Designing a minibinder against TonB

The starting design is a helical minibinder of 67 residues, modelled against the energy transducer TonB from Muribaculaceae, or possibly one domain of it. All structures and binding effects described here are computed rather than measured.

Target sequence: MTVLGNQAVFVTLPSETLSQLKTKADEIRKHLFENYDPICEFPGGNGLLKEWLSANNRIPEGYKGHERVVVLFKVQPDGEITDAKMLKQSKNEAVNEGALRLVGEMPKFRVKYYTPKKMPVGMALPIVFKDPNAIYIR

Starting design: SYLSDEEKELNYKMLIFLFENGILEEIYPGYSFEPYTEEGEEEEFLIFEYYFKENPEIYEKFVKENQ

Predicted starting complex, target first:
């Protein structure tokens, strides 16, 4: 029997605070970091990736927004990029098309495996689209 | 913008669940993000949602264990 207006579900189940959950999650993240090498990276590292994205992204003409989209793609064992799709998309299809084009133009990624299994690796890449003529207010 | 407190809670539950079921070690290391930043946690969350969309039986187990 469960009632405080059906809230007995919450009373009968173990629960943890947000802080306790974060602590457990951080321990797991640390464990994974300590036991695995980085697998996939843009040639030269994250700084070069950000520079490359900035230099190669074509903002749609007349674009007045400021948004971040996320592309999911696979990195094959040889570093080739395949199967790109929008993970977080814009309502502006020109933005989505530009993001997919940009990912398709990236150089091969550097790949390092931590196990003998060499499966394709999923990658999530945020790409920022912003009005090139906007003045940023801090 | 980034994850709300409710979304953060869900993300941590998903991460813990995937780890406890032996799944996280196979998928997590292959993603390039900063898990200790708000941006990275949002990317992590989106990846977990995508995984559950592709694996509905695992999603059902997650929901059952966390409701």
């Amino acid at each position: 029997m469960t009632v405080l207006g059906n809230q007995a579900v919450f009373v009968t189940l173990p629960s943890e605070t947000l802080s306790q959950l974060k602590t457990k999650a951080d321990e797991i993240r640390k464990h994974l970091f300590e036991n695995y090498d980085p697998i996939c990276e843009f040639p030269g590292g994250n700084g070069l990736l950000k520079e490359w994205l900035s230099a190669n992204n074509r903002i749609p003409e007349g674009y007045k927004g400021h948004e971040r989209v996320v592309v999911l793609f696979k990195v094959q064992p040889d570093g080739e990029i395949t199967d790109a799709k929008m993970l977080k998309q814009s309502k502006n299809e020109a933005v989505n098309e530009g993001a997919l084009r940009l990912v398709g133009e990236m150089p091969k990624f550097r790949v390092k495996y931590y196990t003998p299994k060499k499966m394709p690796v999923g990658m999530a890449l945020p790409i920022v689209f912003k009005d090139p003529n906007a003045i940023y207010i801090r | 913008s980034y994850l709300s407190d409710e979304e953060k809670e869900l993300n941590y539950k998903m991460l813990i669940f995937l780890f406890e079921n032996g799944i996280l070690e196979e998928i997590y290391p292959g993603y390039s993000f900063e898990p200790y930043t708000e941006e990275g946690e949002e990317e992590e969350f989106l990846i977990f949602e995508y995984y559950f969309k592709e694996n509905p039986e695992i999603y059902e187990k997650f929901v059952k264990e966390n409701q």

Binder helix 1 lies along a target helix, setting Y12, L15, I16 and F19 against the stretch from target L18 to H31. Binder helix 3 crosses the target's strands, where L46, I47 and Y50 cover a largely hydrophobic patch that includes V70, L72, L87 and A124. Glutamates early in helix 3 pair with target R29, R68 and K88. Each variant is made from, and compared with, the best design so far, called the incumbent.

1. Y50→E improves predicted binding. The helix 3 tyrosine rests on target L72, K85 and L87 and hydrogen-bonds to K85. Glutamate keeps the L72 contact and forms a salt bridge with K85, which probably suits this lysine-rich edge. The binder also resettles: its I47 reaches target M123 and its E54 pairs with target K74, while its E43 loses a salt bridge to target R68. The substitution is carried forward.

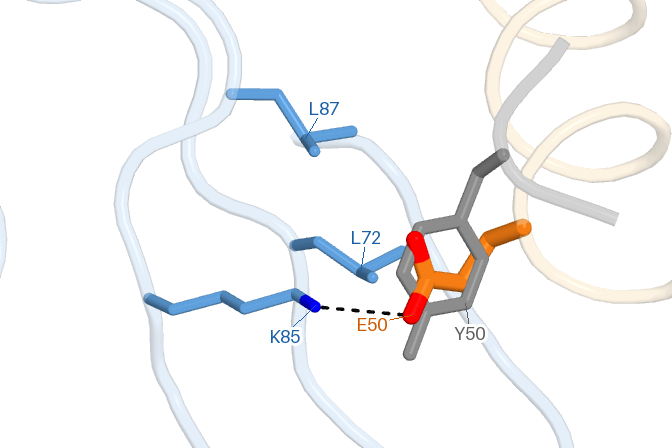
Y50→E beside target L72, K85 and L87, with the old side chain in gray, the new one in orange and target residues in blue. These views use one predicted model apiece and draw its polar contacts as dashes; the description keeps to bonds found in a majority of the models.

2. L46→H is predicted to impair binding. Leucine in helix 3 touches both V70 and L87 of the target, whereas histidine reaches only L87. A flat, polar ring seems a poorer match for these aliphatic side chains, and the incumbent stands.

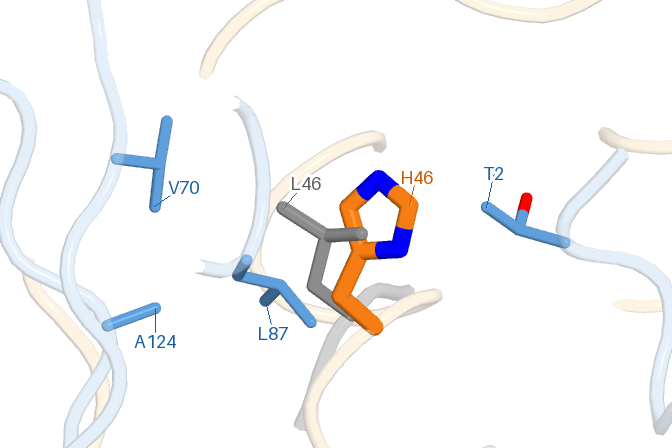
L46→H with target V70, L87 and A124.

3. With L46→E, predicted binding is reduced. Glutamate keeps target L87 and adds a salt bridge to target K88, and binder E43 regains its pairing with target R68. Contact with target V70 is again lost, however, suggesting that the charge pairs cannot repay the missing hydrophobic packing. Leucine stays.

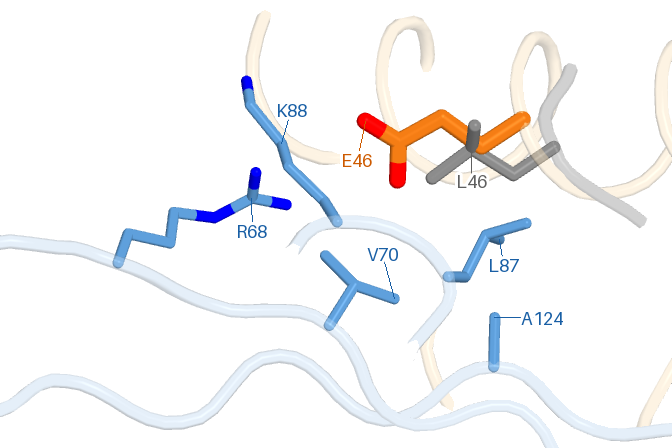
L46→E among target R68, V70, L87 and K88.

4. L46→R sharply reduces predicted binding and is dropped. Arginine gives up target V70 and L87 without finding a lasting partner, and the binder moves, losing contacts with target M123 and P126. A long, positive side chain is probably unwelcome on a hydrophobic patch bordered by basic residues.

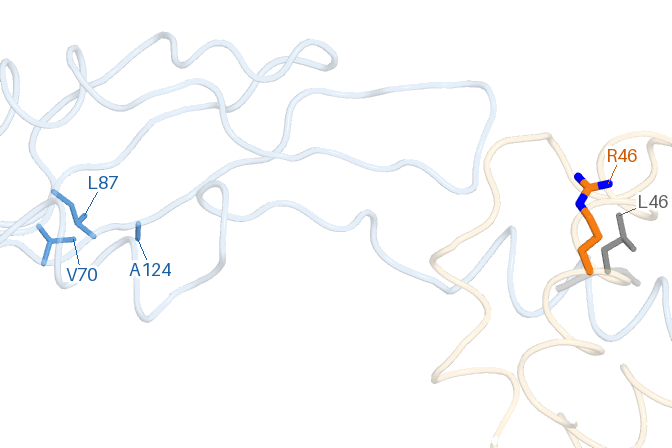
L46→R near target V70, L87 and A124.

5. E6→Y leaves predicted binding essentially unchanged. Neither residue at this helix 1 position engages the target consistently. Binder D5 loses contact with target L18, and binder E39 with target P126, at little apparent cost. The incumbent keeps E6.

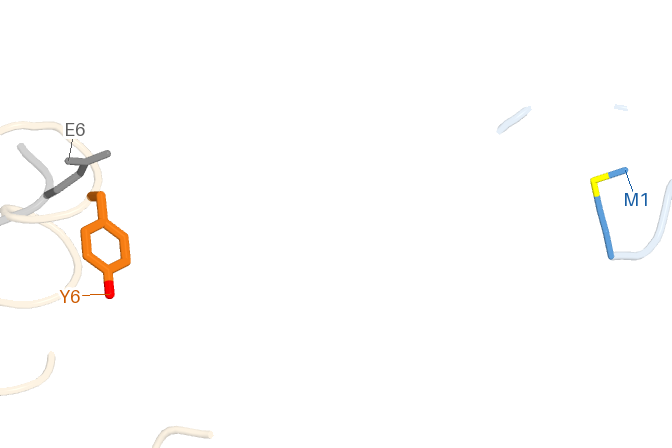
E6→Y with target M1.

6. E49→F is predicted to impair binding and is set aside. Neither side chain at this helix 3 position holds onto the target. The only contact lost is between binder E39 and target P126, which variant 5 loses without penalty, so the contacts do not explain the result.

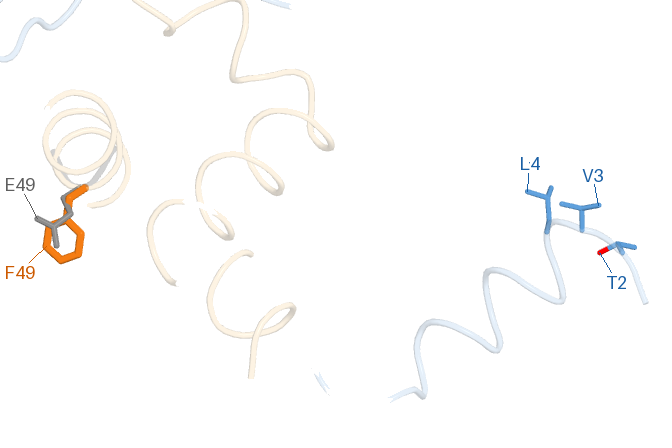
E49→F with target T2, V3 and L4.

7. For L24→A + Y59→K, predicted binding is reduced. In helix 2, leucine sits against target L32, which alanine only grazes, although binder F19 now reaches it. Position 59 in helix 4 has no regular target partner in either form. Lost packing is a plausible cause, but the two effects cannot be separated, and neither substitution is kept.

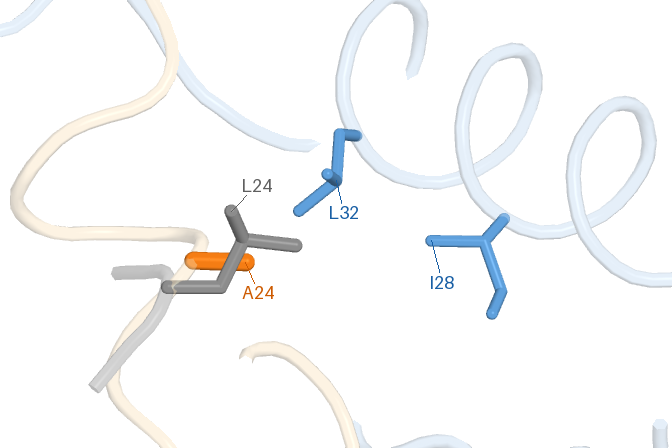
L24→A beside target I28 and L32.

8. P35→Q + E54→P greatly reduces predicted binding. In the incumbent, loop residue P35 brushes target R29, and E54 in helix 3 pairs with target K74. The variant cannot be placed reliably on the target. Proline removes a charge and may disrupt the helix, but the loop substitution could also contribute. Both are discarded.

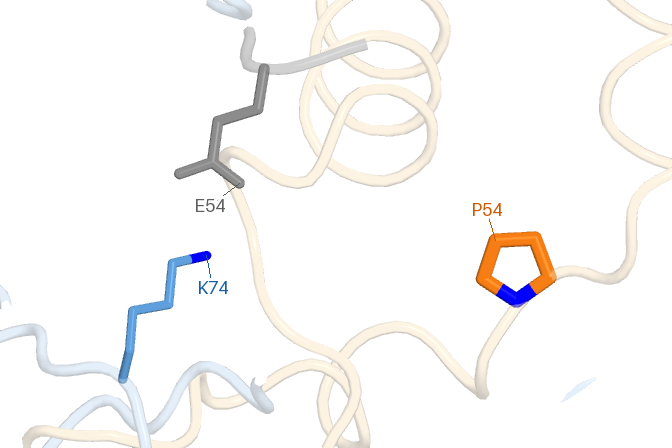
E54→P near target K74, with the variant laid onto the earlier design's pose.

9. E43→L is predicted to improve binding. This helix 3 glutamate lies against target A124 and P126, having lost its salt bridge in variant 1. Leucine keeps both contacts and adds target V70, so a nonpolar side chain appears to suit the site. As the binder adjusts, its E25 meets target L32, its I47 leaves target M123, its E50 trades target L72 for L87, and its E54 switches from target K74 to K85. This variant becomes the incumbent.

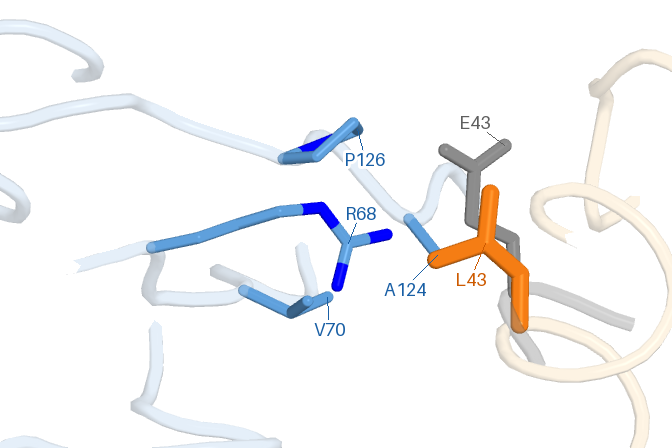
E43→L among target R68, V70, A124 and P126.

10. E54→L is predicted to impair binding severely. It removes the glutamate that now pairs with target K85, and the binder's placement becomes uncertain. Leucine is comfortable in helices, so loss of the charge is the simplest explanation fitting both this variant and variant 8. E54 is retained.

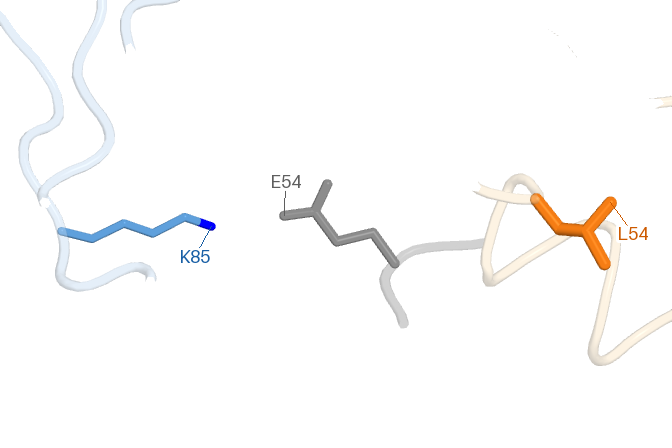
E54→L near target K85, with the variant laid onto the earlier design's pose.

11. Predicted binding is reduced by K13→Q + L46→V. In helix 1, glutamine touches target L21 as lysine does. The shorter valine keeps target L87 but loses V70 and K88. The binder shifts, picking up contacts with target L18, T115 and M123, while its L43 leaves target V70 and its E50 leaves target L87. The pattern resembles earlier substitutions of L46, though valine's effect is not isolated. The incumbent stands.

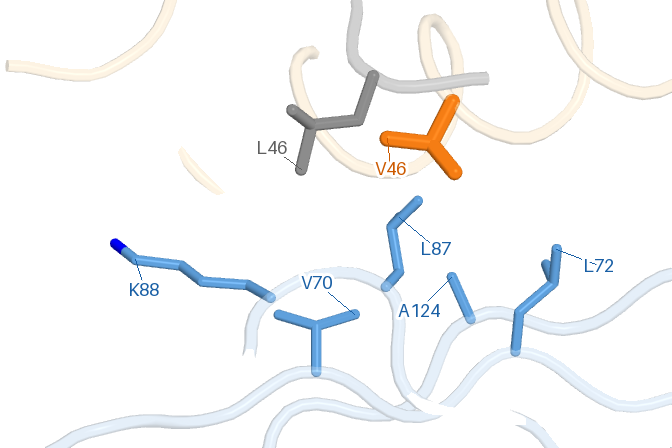
L46→V with target V70, L72, L87 and K88.

12. E44→Q reduces predicted binding. The helix 3 glutamate forms a salt bridge with target R29, whereas glutamine hardly meets that arginine. Because the side chains are similar in size, the charge is probably what matters, and E44 stays.

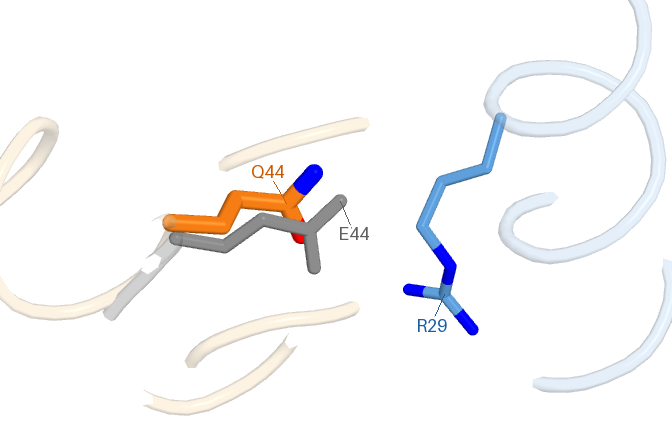
E44→Q beside target R29.

13. With F19→Y + Y31→H, predicted binding is improved. In helix 1, tyrosine preserves the phenylalanine's contacts with target I28 and H31. At the binder's own position 31, in a loop, a tyrosine that skims target M123 gives way to a histidine that lies against target F33 and hydrogen-bonds to its backbone. That bond may help anchor the loop, but the pair does not show which substitution is responsible. Both are carried forward.

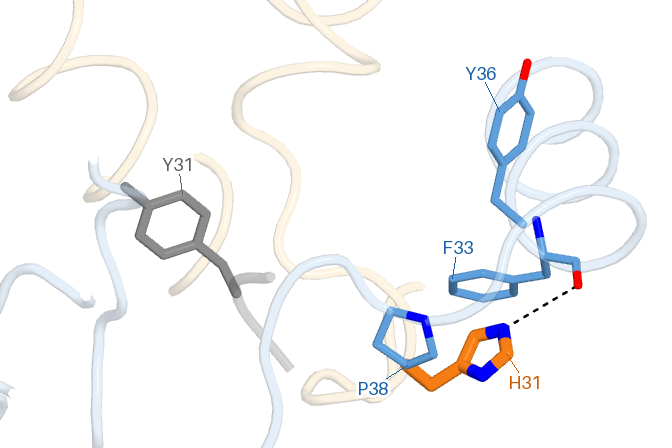
Y31→H with target F33, Y36 and P38, with the old binder laid onto the new pose.

14. H31→Y + E50→A is predicted to impair binding. The loop tyrosine touches target F33 and Y36 but lacks histidine's backbone hydrogen bond. Binder E50, by now touching target L72, K85 and L87 and salt-bridged to K85, becomes an alanine that scarcely reaches L87. Either loss could account for the result, and neither substitution is adopted.

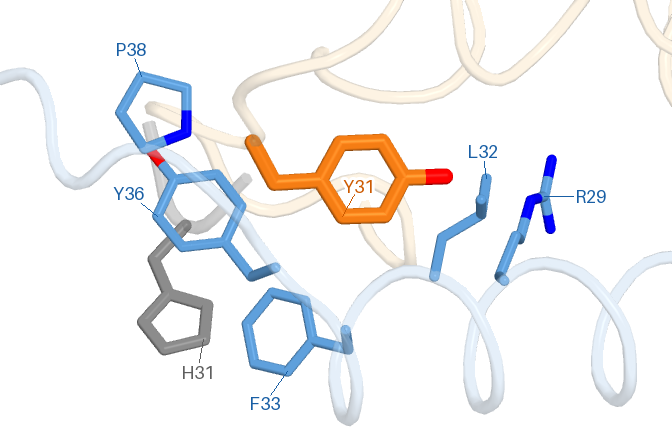
H31→Y among target L32, F33, Y36 and P38.

15. After Y36→F, predicted binding is about the same. The binder's loop tyrosine rests on target D26 and R29 and hydrogen-bonds to the backbone of target K30. Phenylalanine touches the same residues without that bond, while binder E41 comes close to the like-charged target D26. The ring seems to matter more than its hydroxyl. The incumbent keeps tyrosine.

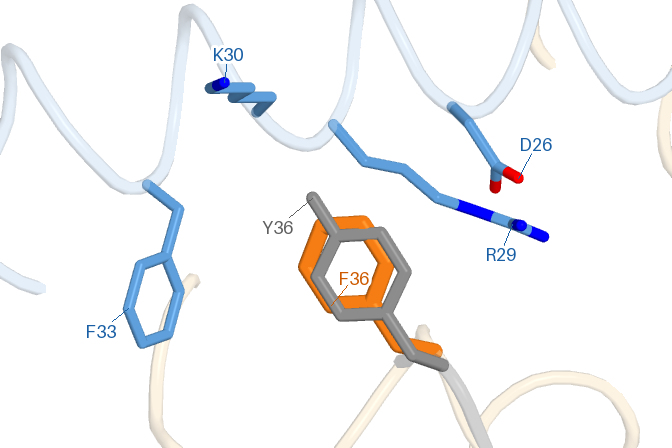
Y36→F beside target D26, R29 and K30.

16. P29→K leaves predicted binding effectively unchanged. This loop position exchanges target M123 for target Y36. Binder H31 leaves target F33 for G122, binder S32 forms a backbone hydrogen bond with that glycine, and binder I16 loses target I28. Gains and losses may roughly cancel, which suggests that the bond to target F33 is replaceable. Proline remains.

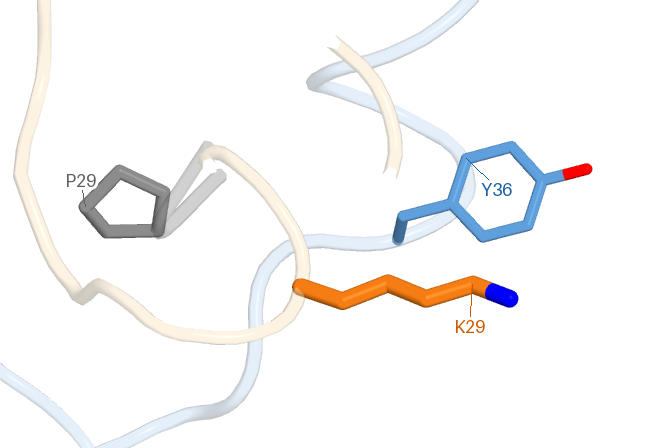
P29→K near target Y36, with the old binder laid onto the new pose.

17. L43→F strongly reduces predicted binding and is not kept. Phenylalanine retains target A124 and P126 but loses V70. Its helix 3 neighbours also lose contacts, L46 with target V70 and I47 with target A124, and binder Y2 parts from target R68. The ring is probably too bulky to let the helix sit closely on the strands.

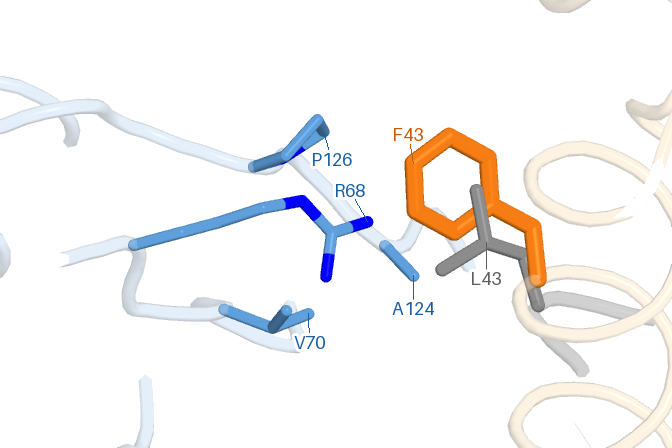
L43→F among target R68, V70, A124 and P126.

The best design overall is variant 13, which carries F19→Y + Y31→H + E43→L + Y50→E. Its predicted binding is much improved over the start, and its interface is modelled with confidence.

Final design: SYLSDEEKELNYKMLIFLYENGILEEIYPGHSFEPYTEEGEELEFLIFEEYFKENPEIYEKFVKENQ

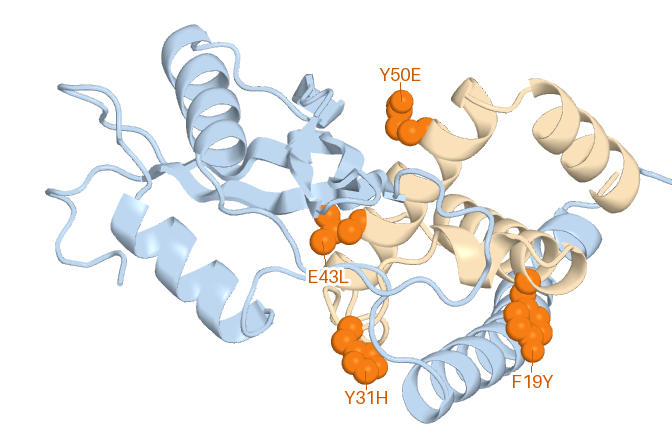
The final complex, with the target in pale blue, the binder in pale orange and side chains that differ from the start as orange spheres.

On the target's strands, the predictions favor a closely fitted aliphatic centre with an acidic rim. Leucines at binder positions 43 and 46 cover target V70, with binder I47 alongside. Glutamates at 50 and 54 meet target K85 and K74, and another at 44 pairs with target R29. Along the target helix, binder Y12, L15, I16, Y19 and L24 supply hydrophobic packing, although none is tested alone. In the binder's loop, histidine at 31 is favored in combination with Y19, and position 36 accepts tyrosine or phenylalanine.

The predictions argue against polar or charged residues at 46, a bulky ring at 43, and removing the charge at 44 or especially 54. Shortening the side chains at 24, 46 or 50 also looks unfavorable, though that evidence comes only from paired substitutions.